Target, an OmpR/PhoB-type domain-containing protein from Bacillota: MEYRRVIVHEQEIALTVKEFDILVLLIMNPGRVFTYEVIMDLVWNEDYTYYSRKAINNHVSNLRKKLKTEPGDPDYIKSVTGIGYKFALP

Starting nanobody, numbered sequentially along the chain: ELQLVESGGGLVQAGGSLTVSCAASGRTSEILMMGWSRQAPGKERELVAVIAFGQIIFYADTVKGRFTISRDNAKNTLYLQMNSLKPEDTAMYYCAAKYFDPNIPPYWGQGTQVTVSG

The predicted pose of the binder on its target:
């Protein structure tokens, strides 16, 4: 399994390729809403299907957990209900 | 009115080390993230390293384990420590900063040249 180097609060965390690609997509475009279809296209380079939303949600869930290295860390990845995700301050 | 001024570039032998710096002045209090990108002749600009929200750091795969980004908030200065340099690292290195407001485009410095000779 390939991993990417990300450091949070001076602690290195390991992200899978998909988790890292989602993080980079969102954090480099703060405040921008990325739809599930756009995330599938840009991160997976695949057409959107009925399985795509679950796959995206699972990766985001893991990414959120991994980014919380300390109690009280904010959740910077915001769900936009029925639409997709964005990176924003809480 | 935000200004980013890079410095510290130069000529270095392969296997060597170099630190480049980026001094930020002007409206620095609302900067969400800062980073380094590089552009070699005839190639597209590529992301090298980012520090975001003062606490999230990530690197391009091509520089992992060799480069270290850091920021001195008291001096409003961004650093890139480059170790184990290769000729492929030869490029113009640009500092960038982005405000939280998504409607504000990123600010870029003029760049500092890093040349790695074998």
């Amino acid at each position: 399994m390939e991993y990417r180097r990300v450091i949070v609060h001076e602690q290195e965390i390991a992200l899978t390729v998909k988790e890292f690609d989602i993080l980079v997509l969102l954090i480099m475009n703060p405040g921008r809403v990325f739809t599930y279809e756009v995330i599938m296209d840009l991160v997976w380079n695949e057409d959107y299907t009925y399985y795509s939303r679950k796959a995206i949600n699972n990766h985001v869930s893991n990414l959120r957990k991994k980014l919380k290295t300390e109690p009280g860390d904010p959740d910077y990845i915001k769900s936009v209900t029925g639409i997709g995700y964005k990176f924003a301050l809480p | 009115e935000l200004q980013l001024v890079e410095s510290g570039g130069g000529l270095v032998q392969a296997g060597g080390s170099l630190t480049v710096s980026c001094a930020a002045s002007g409206r620095t209090s609302e900067i969400l993230m800062m980073g380094w990108s590089r552009q070699a002749p005839g190639k597209e600009r590529e992301l090298v390293a980012v520090i975001a929200f003062g606490q999230i750091i990530f690197y391009a795969d091509t520089v992992k384990g060799r480069f270290t980004i850091s920021r001195d908030n008291a001096k409003n200065t961004l650093y890139l420590q480059m170790n184990s340099l290769k000729p492929e690292d030869t490029a113009m290195y640009y500092c960038a900063a982005k405000y939280f407001d998504p409607n504000i485009p990123p600010y870029w410095g003029q760049g500092t040249q890093v040349t790695v000779s074998g």

All structures and effects on binding described here were computed rather than measured, and are best read as plausible estimates.

## Step 1: F58Y

The F58Y variant was predicted to associate less readily than the starting design, which remained the current lead. F58, in CDR2 of the binder, had rested against the target's helical residues F20, V24 and I27. The tyrosine variant could not be placed reliably, possibly because its added hydroxyl was costly to bury against this nonpolar patch.

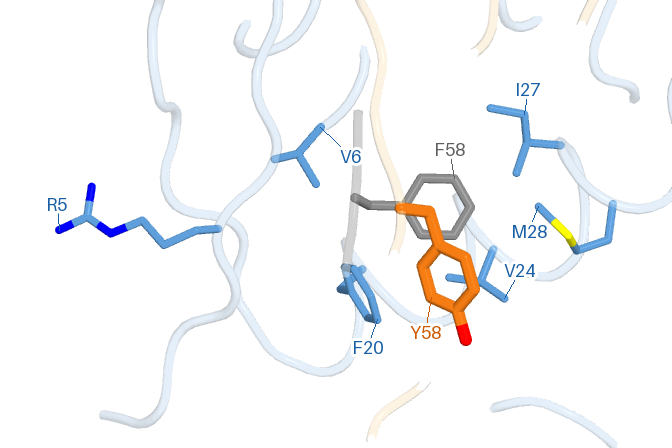
F58Y, with the old side chain in gray, the new one in orange and target residues, including F20, V24, I27 and M28, in blue. These views use one predicted model apiece and draw its polar contacts as dashes; the discussion ignores those that don't recur across predictions.

## Step 2: A52V

A52V was predicted to weaken binding. The methyl group of A52 in CDR2 had touched target I27, whereas valine gave no dependable model of the complex. This suggested little room for a branched side chain.

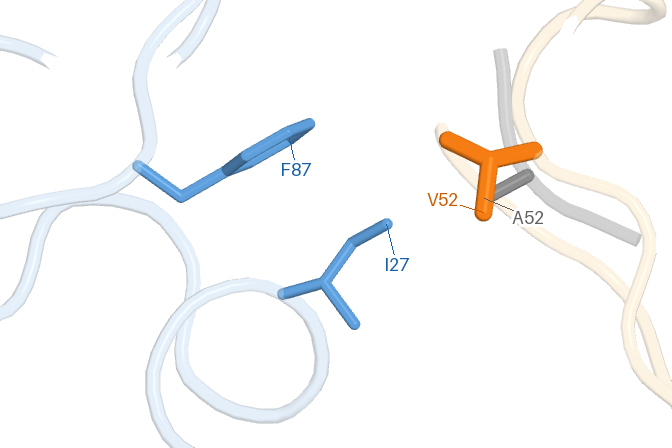
A52V beside target I27 and F87.

## Step 3: A52L

With A52L applied, binding was expected to be reduced. Leucine branches farther from the backbone than valine, but it too left the binding mode unresolved. The space beside target I27 seemed to limit size, even for side chains of suitably hydrophobic character.

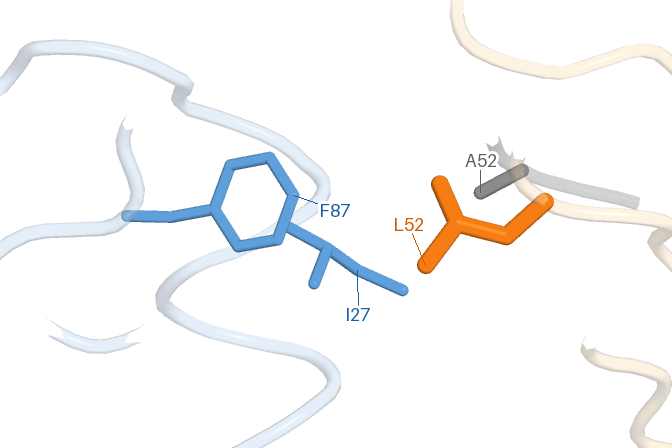
A52L beside target I27 and F87.

## Step 4: F58Y+K98Y

F58Y+K98Y left the nanobody a weaker predicted binder. In the current lead, F58 met target F20, V24 and I27, and K98 in CDR3 lay against target P30. No reliable complex emerged for the pair. K98Y thus failed to rescue F58Y, although its own effect was not isolated.

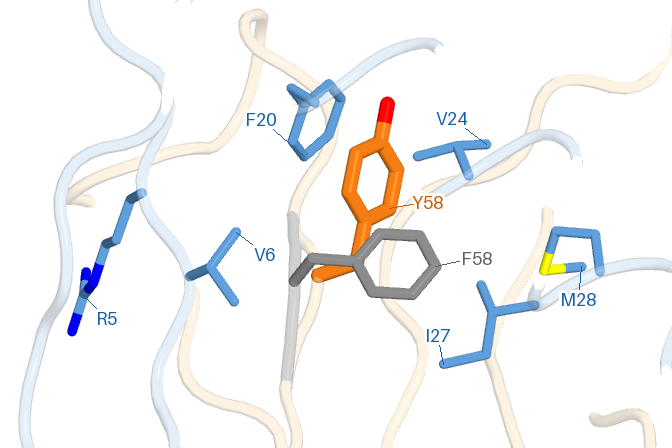
F58Y near target F20, V24, I27 and M28, with the variant superimposed on the earlier design's pose.

## Step 5: Y59K

The Y59K variant was predicted to associate about as readily as the current lead and was not retained. Y59 in CDR2 had only grazed target R5, I7 and F20, and lysine found no consistent partner. The tyrosine probably contributed little, though the variant's different orientation complicated the comparison.

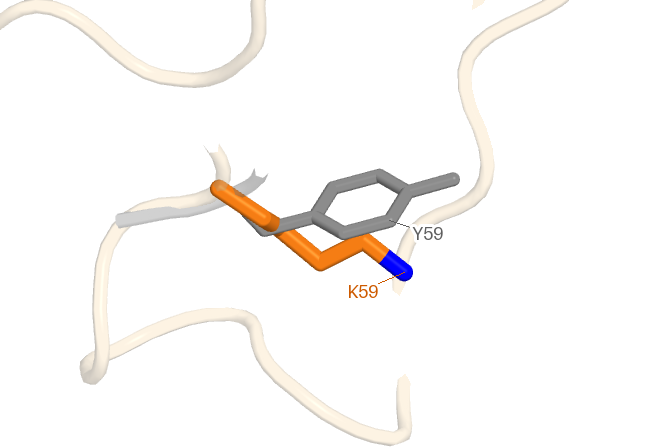
Y59K, with the old binder superimposed on the new pose and no target residue near enough to draw.

## Step 6: M33F

The calculations indicated that M33F would weaken binding. M33 in CDR1 had contacted target I27, M28 and P30, where a helix gives way to a loop. The variant had no trustworthy placement, perhaps because a rigid ring could not fit where flexible methionine had.

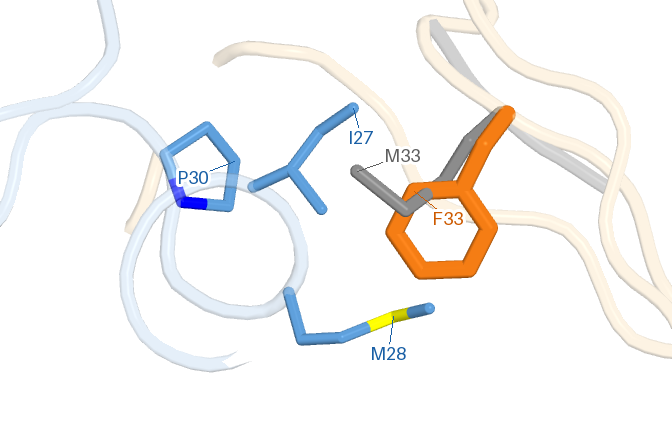
M33F with target I27, M28 and P30.

## Step 7: F53H

With F53H applied, predicted binding was roughly maintained, and the current lead stood. F53 in CDR2 had packed against target Y76, F87 and L89, of which histidine kept only L89. Binder Q55 also lost its hydrogen bond to target Y76, while binder L32 gained contact with target F87, which may have partly compensated.

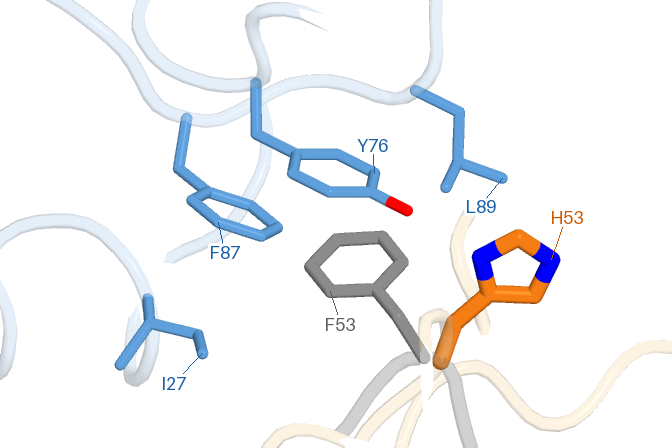
F53H among target I27, Y76, F87 and L89.

## Step 8: A52Y

A52Y yielded a weaker binder in the predictions. Alanine's compact contact with target I27 gave way to a complex of uncertain geometry. As with valine and leucine, crowding was the simplest interpretation.

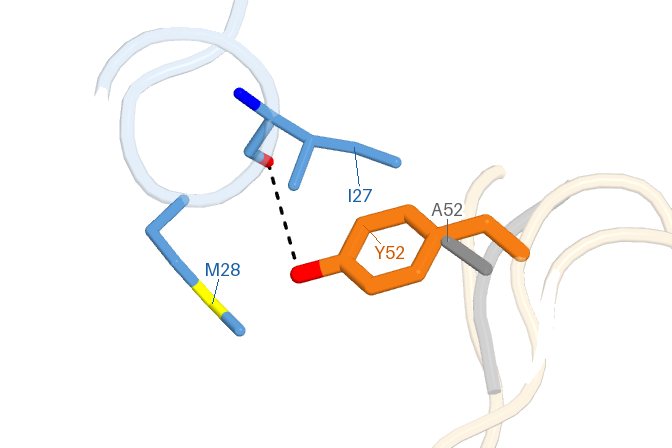
A52Y beside target I27 and M28.

## Step 9: Q55Y

The Q55Y variant was predicted to associate more readily and became the current lead. Q55 in CDR2 had touched target H9 and formed hydrogen bonds to H9 and Y76, in addition to a backbone-to-backbone bond with H9. Tyrosine kept the backbone bond and packed against target V8 and H9, while binder I56 lost contact with target Y76. Glutamine's additional hydrogen bonds therefore appeared dispensable, as can happen when water competes for the same groups.

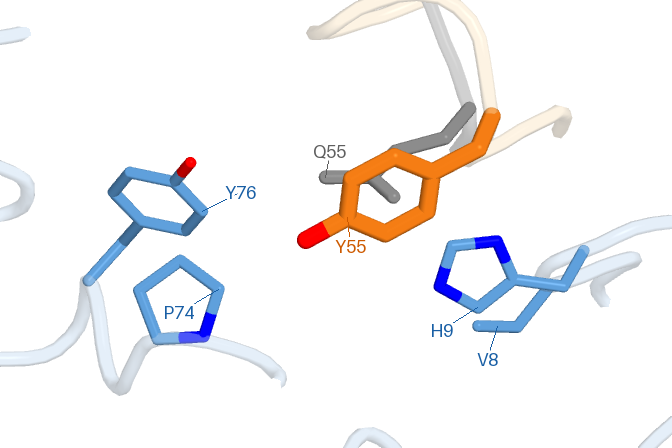
Q55Y with target V8, H9, P74 and Y76.

## Step 10: L32A+M33V

L32A+M33V was predicted to strengthen binding, and both CDR1 replacements joined Q55Y in the current lead. A32 preserved leucine's contact with target P30. V33 touched target I27, where methionine had reached both I27 and M28. Binder K98 now packed against target M28 and hydrogen-bonded to its backbone. Smaller CDR1 side chains may have let CDR3 settle against the helix, but neither replacement could be credited alone.

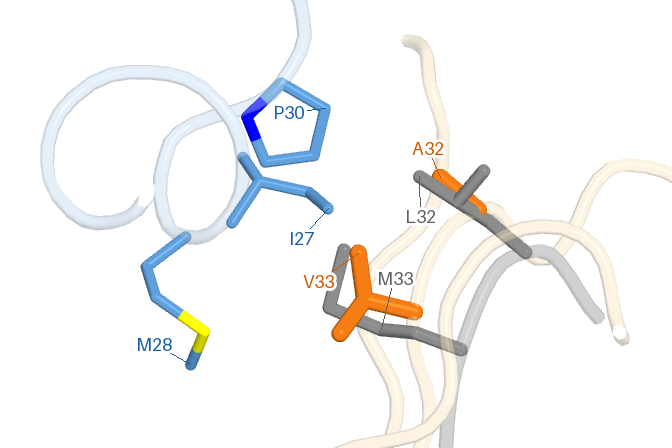
L32A+M33V with target I27, M28 and P30.

## Step 11: I57L

With I57L applied, computed binding was greatly reduced. I57 in CDR2 had engaged the target strand at I7 through both packing and a backbone-to-backbone hydrogen bond. Leucine kept neither and merely brushed target R5, V6, F20, L23 and I27. The nanobody shifted, and its L47 and V50 left target M28, although new contacts formed, including binder Y55 with target L67. Isoleucine's β-branching favors an extended backbone and may have supported the pairing with the strand.

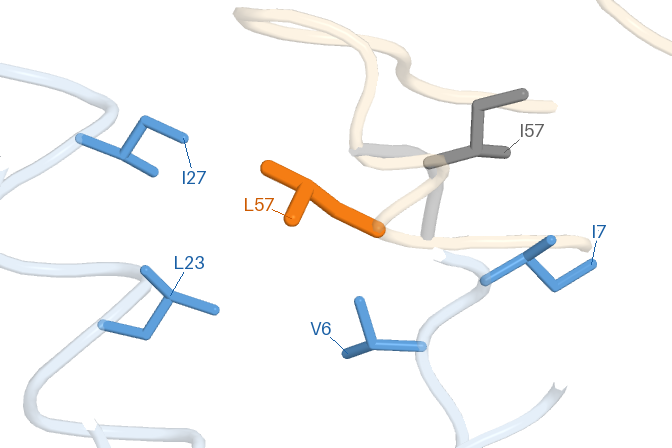
I57L with target V6, I7, L23 and I27.

## Step 12: P102E

P102E left the nanobody an about equally good predicted binder and was not carried forward. P102 in CDR3 had touched target G31. Glutamate kept that contact, packed against target R32 and hydrogen-bonded to its backbone, while binder K98 lost its packing on target M28. These gains and losses may have cancelled out.

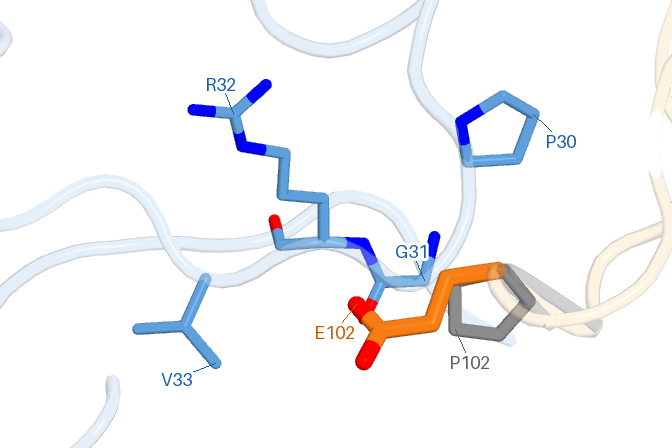
P102E beside target P30, G31 and R32.

## Step 13: A52L

The A52L variant, now built on the updated lead, was predicted to associate far less readily. Leucine retained alanine's contact with target I27 and also reached F87. However, binder L47, F53 and Y55 lost their respective contacts with target M28, I27 and Y76. The extra bulk seemed to gain local packing at the expense of the surrounding interface, consistent with the earlier replacements at this position.

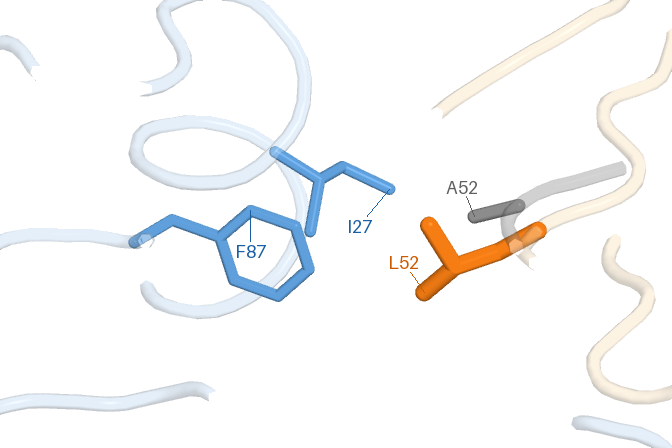
A52L with target I27 and F87.

## Step 14: Y59W

In the calculations, Y59W weakened binding. Y59 had made only glancing contact with target I7, whereas tryptophan lay against target R4, V24 and M28 in a shifted complex. Binder A52 and F53 gained contacts with target F87 and L89, respectively, but F53 left target I27, and binder Y55 lost its packing and backbone bond with target H9. The large ring may have found room only by drawing CDR2 out of alignment.

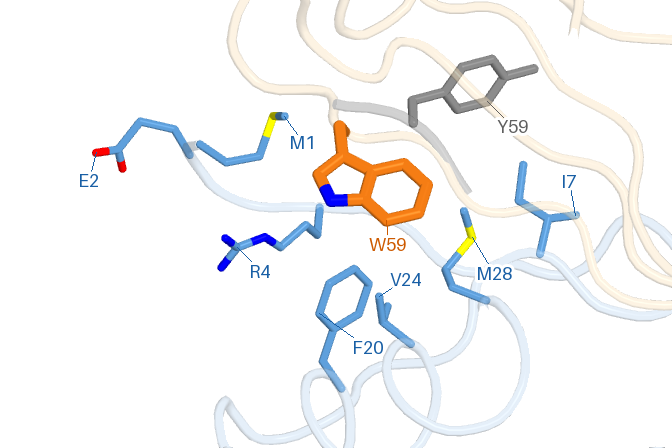
Y59W with target residues including R4, I7, V24 and M28.

## Step 15: Y55A

With Y55A applied, binding was expected to be enhanced, and this variant became the current lead. Alanine gave up tyrosine's contacts with target V8 and Y76 but kept the packing and backbone bond with H9. Binder V33 exchanged target I27 for M28 and P30, binder F53 gained target P30, and binder F100 lost target A88. Position 55 apparently acted mainly through its backbone, and a small side chain may have let other residues seat more favorably.

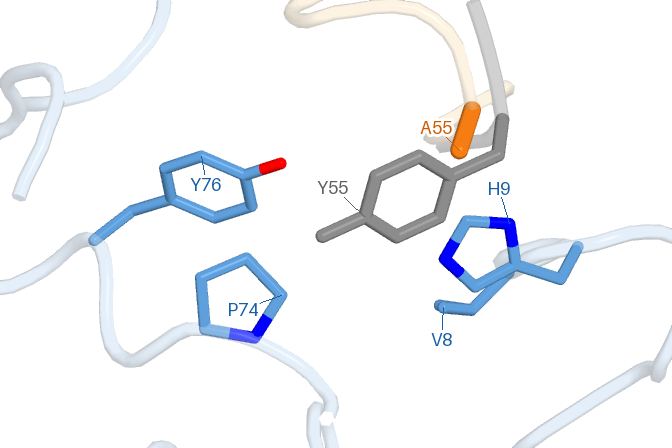
Y55A with target V8, H9, P74 and Y76.

## Step 16: A55N+F100D

A55N+F100D produced a weaker predicted binder. N55 retained the backbone bond to target H9 but lost alanine's packing there. In CDR3, where F100 had touched target L89, aspartate contacted A88 and L89 and hydrogen-bonded to the target backbone at G31 and L89. Binder A32 and P102 also gained contacts, but V33 and F53 lost target M28 and I27, respectively. The new bonds may not have repaid the lost helix packing and the cost of desolvating polar groups. The effects of the two replacements could not be separated.

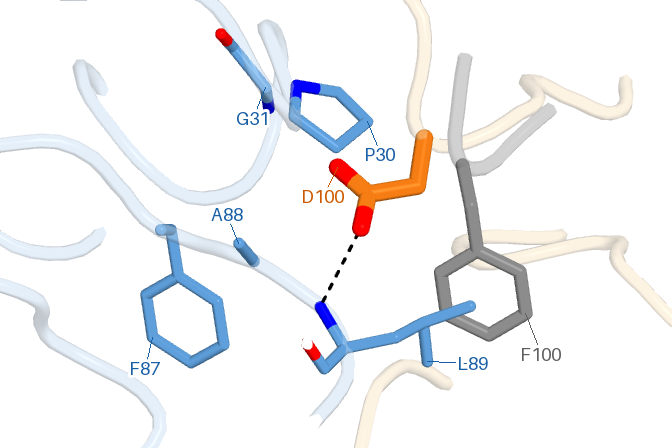
F100D with target P30, G31, F87, A88 and L89.

## Step 17: F100I

The F100I variant was predicted to associate less readily than the current lead. Phenylalanine had rested on target L89, whereas isoleucine only skimmed target P30, G31, A88 and L89. Hydrophobicity alone seemed insufficient here without the reach or flat face of the ring.

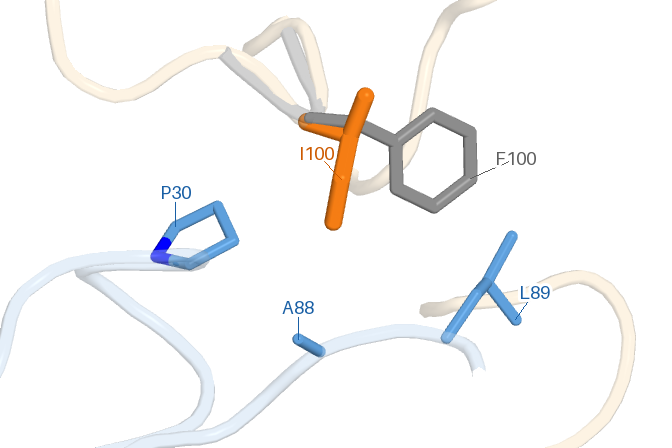
F100I with target P30, A88 and L89.

## Step 18: I56A+P102M

I56A+P102M was predicted to weaken binding severely. I56 in CDR2 had bridged target I27, Y76 and F87, and binder P102 had met target G31. No credible binding geometry was obtained for the variant. Removal of the hydrophobic bridge was a plausible cause, but loss of proline's rigidity in CDR3 could also have contributed.

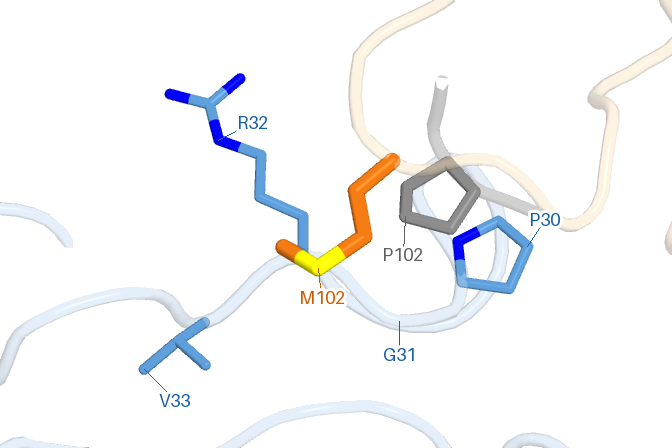
P102M beside target P30, G31 and R32.

## Final design and target preferences

The best design carried L32A+M33V+Q55A relative to the start. It was predicted to bind far better than the starting nanobody, and its interface was modelled with confidence.

Final sequence: ELQLVESGGGLVQAGGSLTVSCAASGRTSEIAVMGWSRQAPGKERELVAVIAFGAIIFYADTVKGRFTISRDNAKNTLYLQMNSLKPEDTAMYYCAAKYFDPNIPPYWGQGTQVTVSG

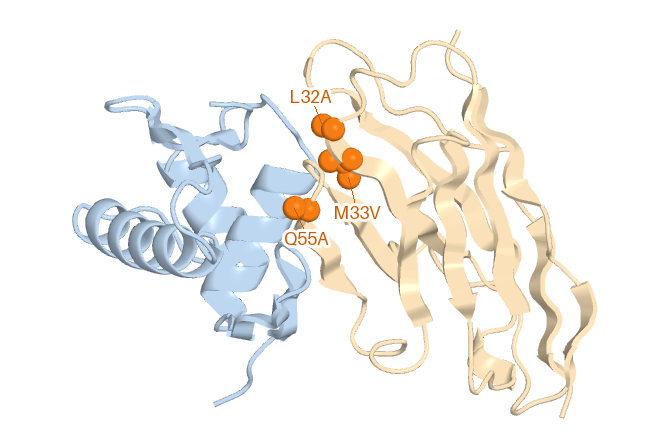
The whole final complex, with the target in pale blue, the binder in pale orange and the side chains of L32A+M33V+Q55A as orange spheres.

The predictions favored a largely hydrophobic interface centered on CDR2 and aligned by backbone hydrogen bonds from binder A55 and I57 to target H9 and I7, respectively. Binder F58 covered the target helix at F20, V24, I27 and M28, with binder L47 and V50 also meeting M28. Binder F53 and I56 linked target I27 to the Y76 and F87 patch. In CDR3, K98 bonded to the backbone of target M28, F100 reached target L89, and P102 touched target G31.

The preferred binder side chains were alanine at 52 and 55, β-branched isoleucine at 57, and phenylalanine at 58 and 100. Small residues at 32 and 33 were favored as a pair, and the case for isoleucine at 56 likewise rested on a double replacement. Histidine at 53, lysine at 59 and glutamate at 102 were tolerated in earlier leads without clear benefit.

The predictions argued against enlarging binder position 52, placing phenylalanine at 33 or tryptophan at 59, adding a hydroxyl at 58, or using leucine at 57 or isoleucine at 100. Overall, they favored side chains that preserved the backbone pairing and the close fit around target I27, M28 and P30 over those that added local contacts while disturbing that fit.